# Editing an antibody Fv against TATA-box-binding protein B

The target was TATA-box-binding protein B, with the sequence: MSTLADTIHIENVVASSDLGQELALDQLSTDLPGAEYNPEDFPGVVYRLQEPKSATLIFRSGKVVCTGAKSVDDVHEALGIVFGDIRELGIDVTSNPPIEVQNIVSSASLEQSLNLNAIAIGLGLEQIEYEPEQFPGLVYRLDDPDVVVLLFGSGKLVITGGQNPDEAEQALAHVQDRLTELGLLD

The starting binder was an antibody Fv with these variable domains: VH: QVQLQQSGPRLVRPSQTLSLTCAISGDLNALLGSAWSWIRQSPSRGLEWLGRTLIAFEVYNDYAVSVKSRITVNPDTSRNQFTLQLNSVTPEDTALYYCARLDLVTRAFDIWGQGTLVTVSS VL: QSALTQPASVSGSPGQSITISCTGTSSDVKRYDDVSWYQQHPDKAPKVLLYEVSERPSGVSSRFSGSKSGNTASLTISGLQAEDQADYHCSSASLSGPVVFGGGTKLTVL

Modelled complex:
Amino acid sequence: MSTLADTIHIENVVASSDLGQELALDQLSTDLPGAEYNPEDFPGVVYRLQEPKSATLIFRSGKVVCTGAKSVDDVHEALGIVFGDIRELGIDVTSNPPIEVQNIVSSASLEQSLNLNAIAIGLGLEQIEYEPEQFPGLVYRLDDPDVVVLLFGSGKLVITGGQNPDEAEQALAHVQDRLTELGLLD
Amino acid sequence: QVQLQQSGPRLVRPSQTLSLTCAISGDLNALLGSAWSWIRQSPSRGLEWLGRTLIAFEVYNDYAVSVKSRITVNPDTSRNQFTLQLNSVTPEDTALYYCARLDLVTRAFDIWGQGTLVTVSS
Amino acid sequence: QSALTQPASVSGSPGQSITISCTGTSSDVKRYDDVSWYQQHPDKAPKVLLYEVSERPSGVSSRFSGSKSGNTASLTISGLQAEDQADYHCSSASLSGPVVFGGGTKLTVL
Repeated sequence: MSTLADTIHIENVVASSDLGQELALDQLSTDLPGAEYNPEDFPGVVYRLQEPKSATLIFRSGKVVCTGAKSVDDVHEALGIVFGDIRELGIDVTSNPPIEVQNIVSSASLEQSLNLNAIAIGLGLEQIEYEPEQFPGLVYRLDDPDVVVLLFGSGKLVITGGQNPDEAEQALAHVQDRLTELGLLD
Repeated sequence: QVQLQQSGPRLVRPSQTLSLTCAISGDLNALLGSAWSWIRQSPSRGLEWLGRTLIAFEVYNDYAVSVKSRITVNPDTSRNQFTLQLNSVTPEDTALYYCARLDLVTRAFDIWGQGTLVTVSS
Repeated sequence: QSALTQPASVSGSPGQSITISCTGTSSDVKRYDDVSWYQQHPDKAPKVLLYEVSERPSGVSSRFSGSKSGNTASLTISGLQAEDQADYHCSSASLSGPVVFGGGTKLTVL
């Protein structure tokens, strides 16, 4: 295992779920402490948790989106708390609503400076986008795992589009291997 | 880290439409589950929120009352960007325009574009 | 559309503490639990200093602190330094309410 994997930090997890029934959002927002609801501004209830820190958007259809979680375990815990709070109000929430991770954004580092022009040439134009006048990072699209890696001249990476936390480590290892093969990484 | 890069014209004639684009880098699905806003700044009015887009299961837009009749904010998920269209501009629309993310957890605008100075003049 | 009032300017000498106020008009004081503060240097975009009244993002000096009493939030800058000279804005923002900024405060370091 590369010691570079220790540089991986999950920055955000977005997940969705479905409570399996329609919700009376006026009543829900009254009954959930700290919940916010003003349909003139946004048609869902916004319910924030301090632990794990997160924001859950709750819609009349029973569908929910949780954002701001710092791990997949945290997003599962947050939605579990939200479902439990709703059940305590007497609302018949579907047993074990499926939780679907929609996006994981991670940061990582190769811990050395990168020559992005040389990397763009070495990786080939089909897999990369590099327009430094528009964005300082090099966009490297991977097929396996199916994620996008952003490489910066500092050696920092952003890995996005994943639905599984293992994909960030897989992407980092792939980038490390490819740049080493090309002689662009020590 | 998410970064915002703005583009669009710097000069617009009165009665025309001002169009700006904000490209989001650093997150393949950045538009999902976040609120993305346009904010402008002028010496006479300071910072003024104009409107936002948010994608969850549908597109949810909201606009400031002062511009609601003239504004559209559109997400473009295929390009990971969102746009501002402000119709029927007058010289009072001359301002420095920013795109920004509202963090739904902190309720702060934590990421800002670089700003685009738009002058409305004949 | 201003629901937040800030003083137009404040000044202080290096090493002193200064406080900038941000006063709302709503009697529902919980609406101001979402107040954020931004620092803006000339020709730069605003930068978050505080959110939820008093929380500091990573990388923001502990010299910046915040508080709220009723409908008035306050930003305090202790140990004033030359680089603190900037404009300061407060905001109240959420998906479920009006999005407003204060009029801004120009801080001059003497």

Residues are numbered sequentially along each chain, not by an antibody scheme. Binder residues are labelled heavy or light, and all others belong to the target. The structures and effects reported here were predicted by a model, not measured, and real binding may differ.

The site spanned the target's strands and adjoining loops. CDR-H1 lay against V14, Q102, N103, V148 and T160, while CDR-H2 covered a largely hydrophobic surface around F42, L57, F59 and V65. CDR-H3 reached the charged residues E36, R48 and K53, CDR-L3 met the loop from E36 to F42, and the heavy framework rested on F135. Each trial was built on and compared with the best design so far, termed the reference.

## 1. Heavy R107Q and light S96Y

Together, heavy R107Q in CDR-H3 and light S96Y in CDR-L3 were predicted to diminish binding. The glutamine stayed against R48 but lacked the arginine's salt bridge to E36. Where serine had touched E36 and Y37, tyrosine spread to N38, D41, F42 and V46 and hydrogen-bonded to the target backbone. Meanwhile, heavy R52 lost its hydrogen bond to D41, and light L95 left V46. The ring may have disrupted neighbouring contacts, although neither edit was isolated. The starting design remained the reference.

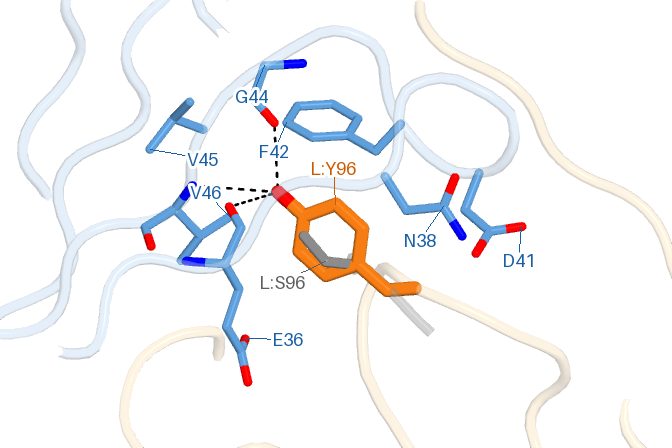
Light S96Y near target E36, D41, F42 and V46, with the old side chain in gray, the new one in orange and target residues in blue. Only one of the repeated predictions is pictured each time, with dashes for its possible hydrogen bonds; the text counts only contacts that most of the models share.

## 2. Heavy G33Y

Heavy G33Y in CDR-H1 produced a predicted gain. Glycine had only grazed V65 and T67, whereas tyrosine lay against V14, V65 and Q102. Its ring probably covered nonpolar surface that glycine could not reach, offsetting the contacts lost between heavy L32 and V14 and between heavy L28 and G161. This design became the reference.

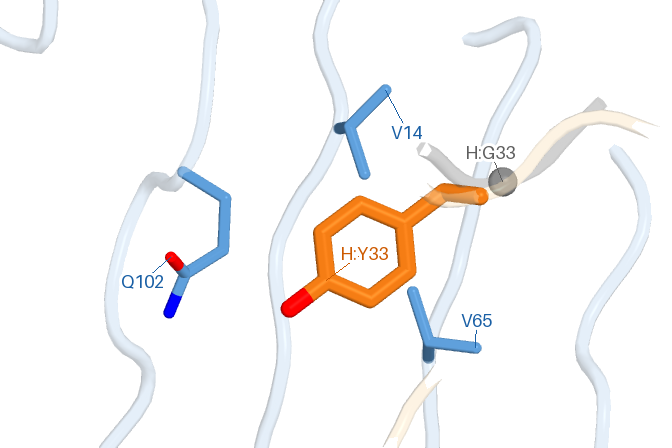
Heavy G33Y with target V14, V65 and Q102.

## 3. Light S96V

With light S96V, predicted affinity decreased sharply. Serine had rested against E36, but the valine variant could not be placed confidently on the target, leaving no contacts to interpret. As tyrosine had also accompanied a loss, this position may prefer a small polar side chain. The edit was discarded.

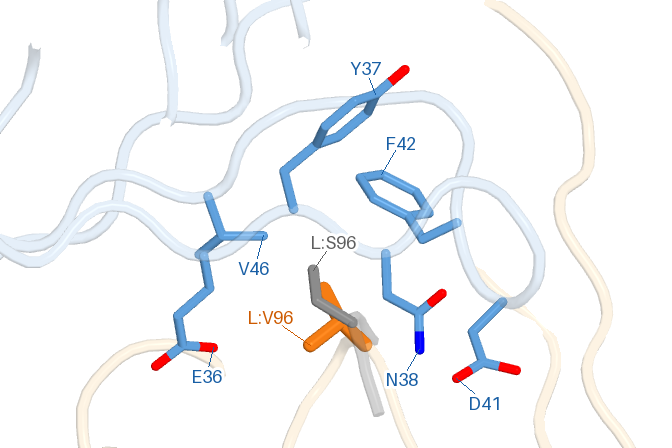
Light S96V with target E36, Y37, N38 and D41.

## 4. Heavy Y33G and light Y32L

Combining the reversion heavy Y33G with light Y32L in CDR-L1 gave a predicted loss. The ring's contacts with V14, V65 and Q102 gave way to a glancing approach to T67, although heavy L32 regained V14. Light position 32 had no stable target contact in either form, but light D34 now lay near the similarly charged E36. Lost packing or added repulsion could have contributed, and neither edit was kept.

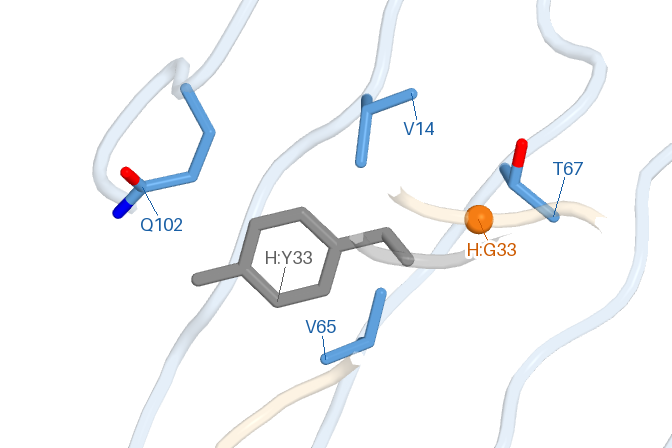
Heavy Y33G with target V14, V65, T67 and Q102.

## 5. Heavy Y33I and heavy R107K

Predicted affinity decreased when heavy Y33I was paired with heavy R107K. Isoleucine retained V14 and V65 but exchanged Q102 for T67, and heavy D27 no longer rested on T160. Lysine reproduced the arginine's salt bridge to E36 and its proximity to the positive R48. The contact changes thus centred on CDR-H1, though an effect of the lysine could not be excluded. The reference stood.

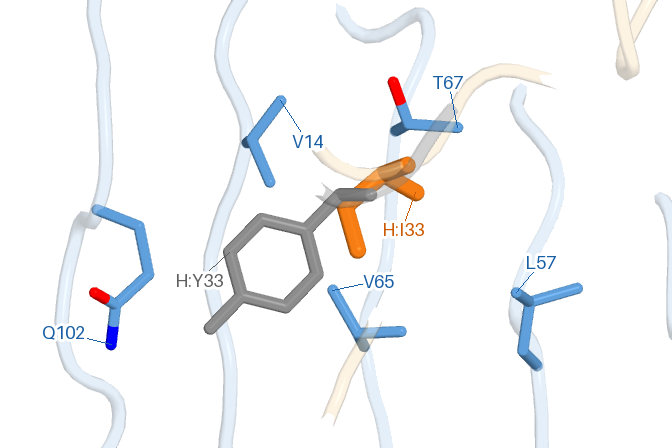
Heavy Y33I with target V14, V65, T67 and Q102.

## 6. Heavy L28T and light G97S

Heavy L28T in CDR-H1 and light G97S in CDR-L3 were jointly predicted to boost binding. Threonine kept the leucine's contact with V148 but not with R141, while serine only brushed D41, with which the glycine backbone had formed a hydrogen bond. These reduced contacts did not explain the gain, though a smaller, polar residue might suit the surface near T160. Both edits entered the reference.

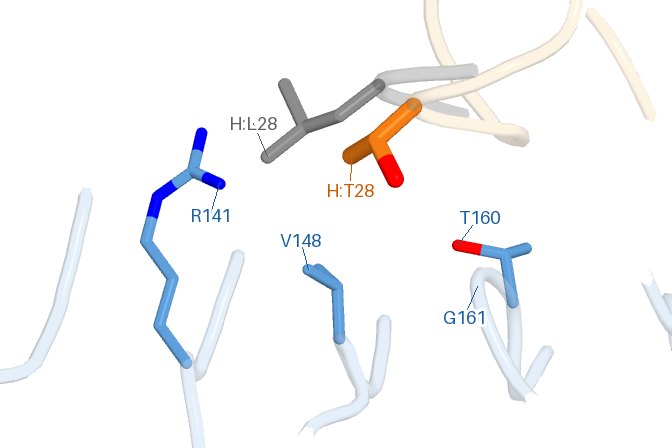
Heavy L28T with target R141, V148, T160 and G161.

## 7. Heavy Y33F and heavy Y60V

A predicted loss followed heavy Y33F and heavy Y60V. Phenylalanine preserved the tyrosine's contacts with V14, V65 and Q102. In CDR-H2, valine still met F42 and P43 but fell short of F59, and elsewhere light E52 lost its salt bridge to R48. Reduced aromatic packing against F59 was a plausible cause, although removal of the hydroxyl at heavy position 33 may also have mattered. Both edits were dropped.

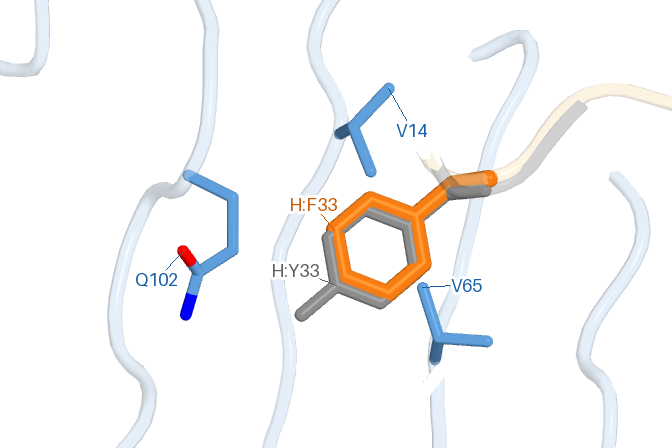
Heavy Y33F with target V14, V65 and Q102.

## 8. Heavy Y33N and light L95F

Heavy Y33N with light L95F was predicted to diminish binding greatly. The short, polar asparagine held on to V14 but lost V65 and Q102. In CDR-L3, phenylalanine contacted F42 and V46 just as leucine had. An amide may be a poor match for the valine surface, or the added ring may have crowded its surroundings, but the contacts did not account for so large a loss. The reference was retained.

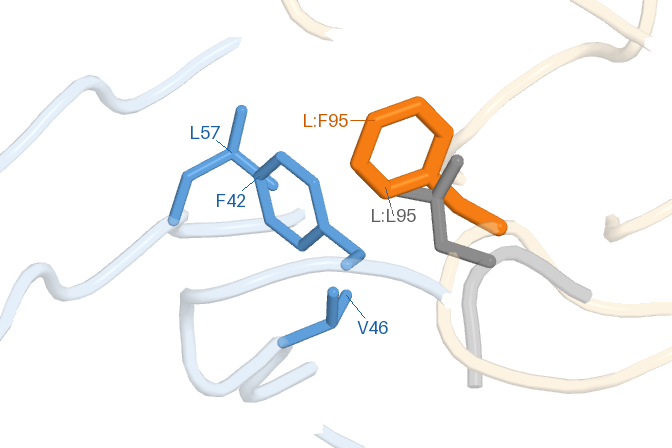
Light L95F with target F42, V46 and L57.

## 9. Heavy L54R and light E52L

The pairing of heavy L54R in CDR-H2 and light E52L in CDR-L2 brought a large predicted loss. In the reference, the leucine had lain against F42 and L57, and the glutamate had formed salt bridges with R48 and K53. No reliable complex emerged for the variant. Placing a charge on a hydrophobic patch and removing the partner of basic residues were both plausible causes, and neither edit was carried forward.

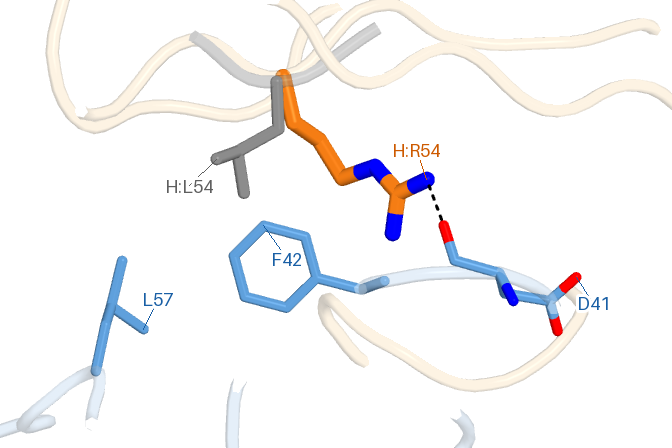
Heavy L54R with target D41, F42 and L57.

## 10. Heavy G26N

On its own, heavy G26N in CDR-H1 decreased predicted affinity. Glycine had sat in faint contact with F135, L150, V158 and T160, whereas asparagine hydrogen-bonded to E129 and touched V139. However, heavy D27 lost its hydrogen bond to N103, heavy T28 left V148, and light E52 lost its salt bridge to R48. Making room for a side chain apparently shifted the binder at the expense of existing contacts. Glycine was kept.

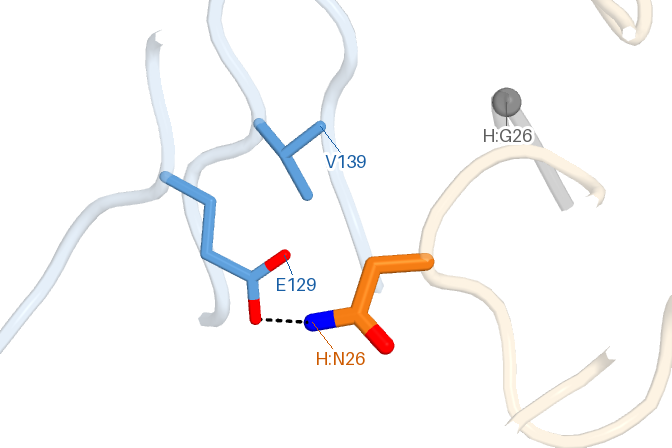
Heavy G26N with target E129 and V139, with the old binder superimposed on the new pose.

## 11. Heavy N29H and light S94G

Heavy N29H in CDR-H1 and light S94G in CDR-L3 left predicted affinity essentially unchanged. Histidine kept the asparagine's contact with N103 and added G161, while glycine gave up a marginal contact with E36. Light S96 gained a hydrogen bond to the E36 backbone as heavy D27 lost its own to N103. These changes may have cancelled out, and the reference stayed in place.

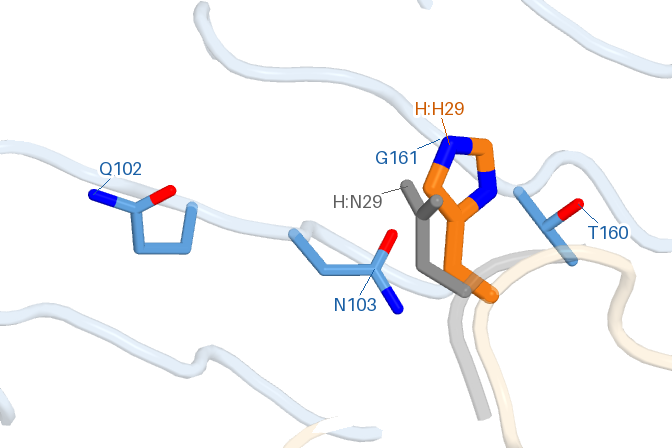
Heavy N29H with target Q102, N103, T160 and G161.

## 12. Heavy Y33T and light Y32R

Neither a predicted gain nor a loss resulted from heavy Y33T with light Y32R. Threonine contacted V14 and V65 and took up T67 in place of Q102, while the arginine, like the tyrosine before it, made no lasting target contact. Isoleucine had touched the same residues in trial 5, so these contacts alone did not explain the differing outcomes. The edits were not adopted.

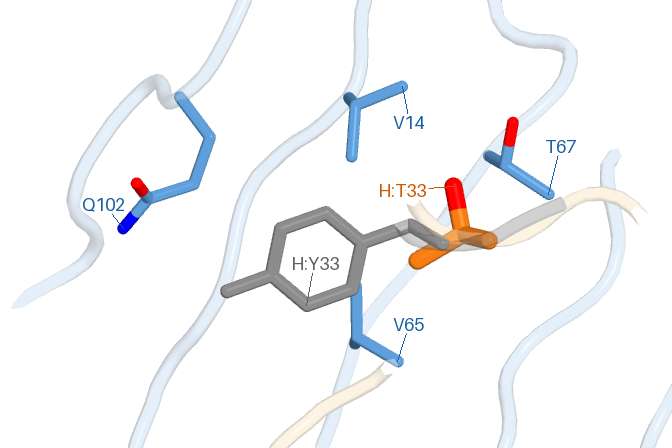
Heavy Y33T with target V14, V65, T67 and Q102.

## 13. Heavy N29H and heavy Y33G

When heavy N29H accompanied heavy Y33G, predicted affinity held roughly level. Glycine again surrendered the ring's contacts and merely skimmed T67, but histidine reached G161 as well as N103, and heavy L32 settled against V14 and Q102. Neighbouring residues may have compensated, suggesting that the value of the tyrosine depended on the rest of the design. The reference kept heavy N29 and heavy Y33.

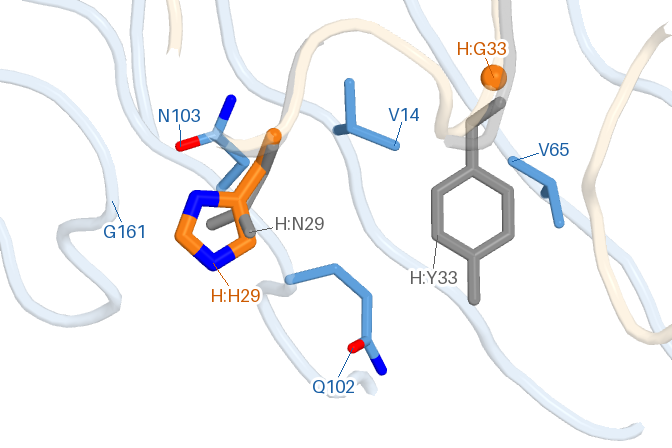
Heavy Y33G and heavy N29H with target V14, V65, Q102, N103 and G161.

## 14. Heavy A35P and heavy R107Q

Predicted affinity increased with heavy A35P in CDR-H1 and heavy R107Q. Neither alanine nor proline engaged the target consistently. Glutamine forfeited the salt bridge to E36 but stayed against R48 without the arginine's repelling charge. Light D34 gained a salt bridge to R48, despite also nearing E36, and light L95 took over L57 from heavy L54, while heavy D27 lost its hydrogen bond to N103.

Better charge pairing at R48 or a loop stiffened by proline could have helped. Because heavy R107Q had accompanied a loss in trial 1 and was never tested alone, the gain could be assigned only to the pair. Both edits joined the reference.

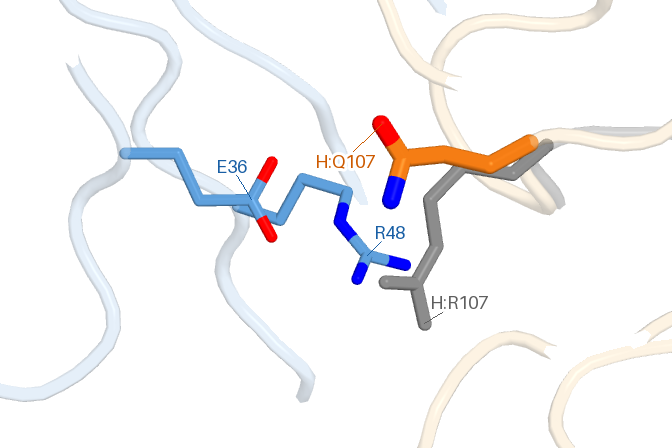
Heavy R107Q with target E36 and R48.

## 15. Heavy V105K and light S94Y

Heavy V105K in CDR-H3 and light S94Y led to a steep predicted loss. Valine had rested on K53 and S54, with its backbone hydrogen-bonded to R48, and serine had lightly touched E36. The variant sat differently on the target, with lysine forming a salt bridge to D146 and tyrosine meeting E129. Repulsion of the lysine by R48 and K53 may have disfavored the original arrangement, as might the tyrosine's bulk. Both edits were set aside.

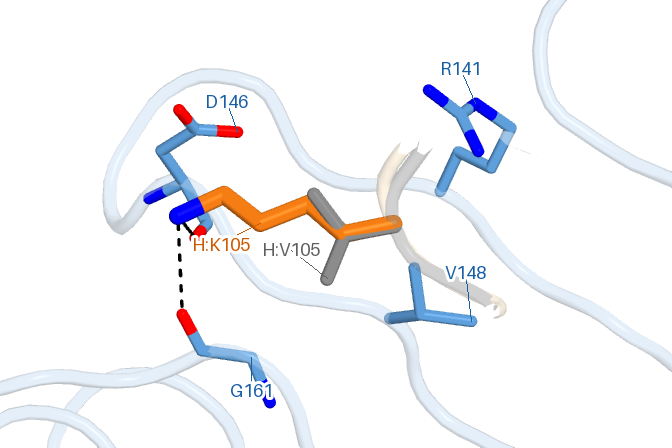
Heavy V105K with target R141, D146, V148 and G161, with the old binder superimposed on the new pose.

## 16. Heavy F57P and light S94G

Heavy F57P in CDR-H2, combined with light S94G, made little difference to predicted binding. Phenylalanine had contacted S16, F59, K63, V64 and V65, and serine had grazed E36, whereas neither replacement held a stable contact. Light S96 again gained a hydrogen bond to the E36 backbone, but the contacts did not explain why losing so much packing was tolerated. The reference was unchanged.

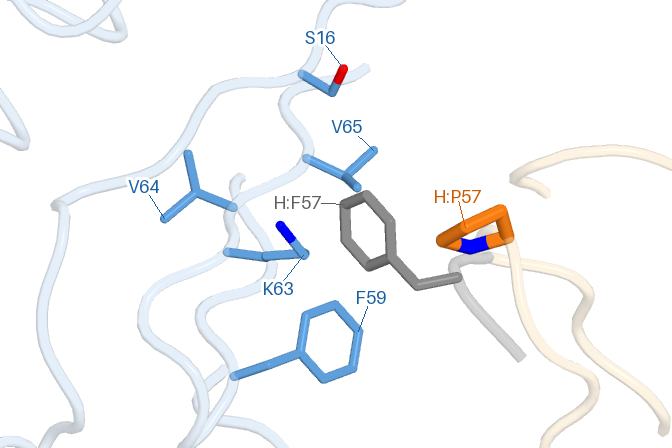
Heavy F57P with target S16, F59, K63, V64 and V65.

## 17. Heavy T28S

Heavy T28S was predicted to leave binding about the same. Serine preserved the contact with V148 and the hydrogen bond to T160, and also bonded to T160 through its backbone. Hydrogen bonding to N103 passed from heavy N29 to heavy D27. The threonine's methyl group therefore seemed to contribute little, and the edit was not retained.

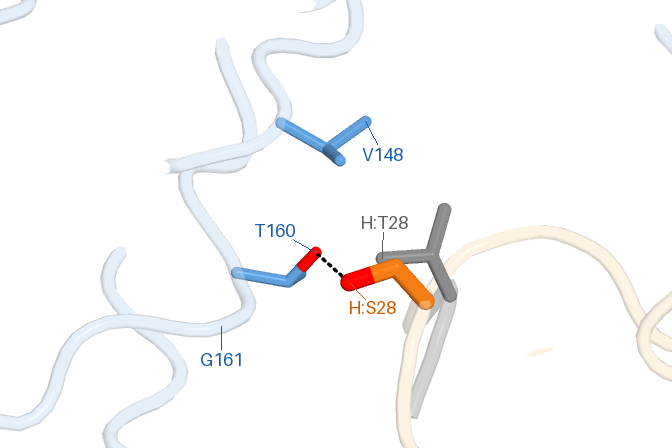
Heavy T28S with target V148, T160 and G161.

## The final design and the target's preferences

The best design came from trial 14 and represented a large predicted gain over the start. It carried heavy L28T, heavy G33Y, heavy A35P, heavy R107Q and light G97S.

Its sequence was: VH: QVQLQQSGPRLVRPSQTLSLTCAISGDTNALLYSPWSWIRQSPSRGLEWLGRTLIAFEVYNDYAVSVKSRITVNPDTSRNQFTLQLNSVTPEDTALYYCARLDLVTQAFDIWGQGTLVTVSS VL: QSALTQPASVSGSPGQSITISCTGTSSDVKRYDDVSWYQQHPDKAPKVLLYEVSERPSGVSSRFSGSKSGNTASLTISGLQAEDQADYHCSSASLSSPVVFGGGTKLTVL

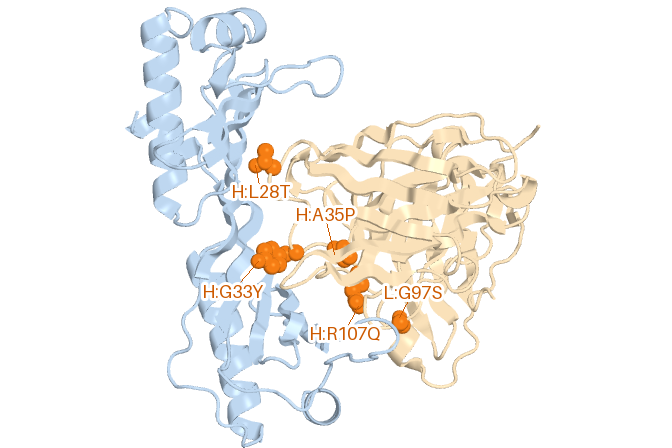
The final complex, with the target in pale blue, the binder in pale orange and side chains that differ from the start as orange spheres.

The predictions favored nonpolar or aromatic side chains over the target's hydrophobic surface. Heavy L54, heavy Y60 and light L95 surrounded F42, heavy L104 met L57, and heavy Y33 covered V14 and V65. That tyrosine gave the only gain traced to a single edit, although threonine or glycine was tolerated alongside certain other edits. Extensive contact did not always imply importance, since heavy F57 appeared replaceable.

In the polar regions, the favored design placed a small hydroxyl-bearing residue at heavy position 28, beside T160. It presented acidic light D34 and light E52 to the basic patch of R48 and K53, with uncharged residues at heavy positions 105 and 107, the latter in combination with heavy P35.

The predictions argued most directly against replacing heavy G26 with asparagine or light S96 with valine, suggesting that both positions should stay small. Paired edits also cautioned, less conclusively, against positive charge at heavy positions 54 and 105, removal of the acid at light position 52, a shorter side chain at heavy position 60, and asparagine at heavy position 33 together with phenylalanine at light position 95.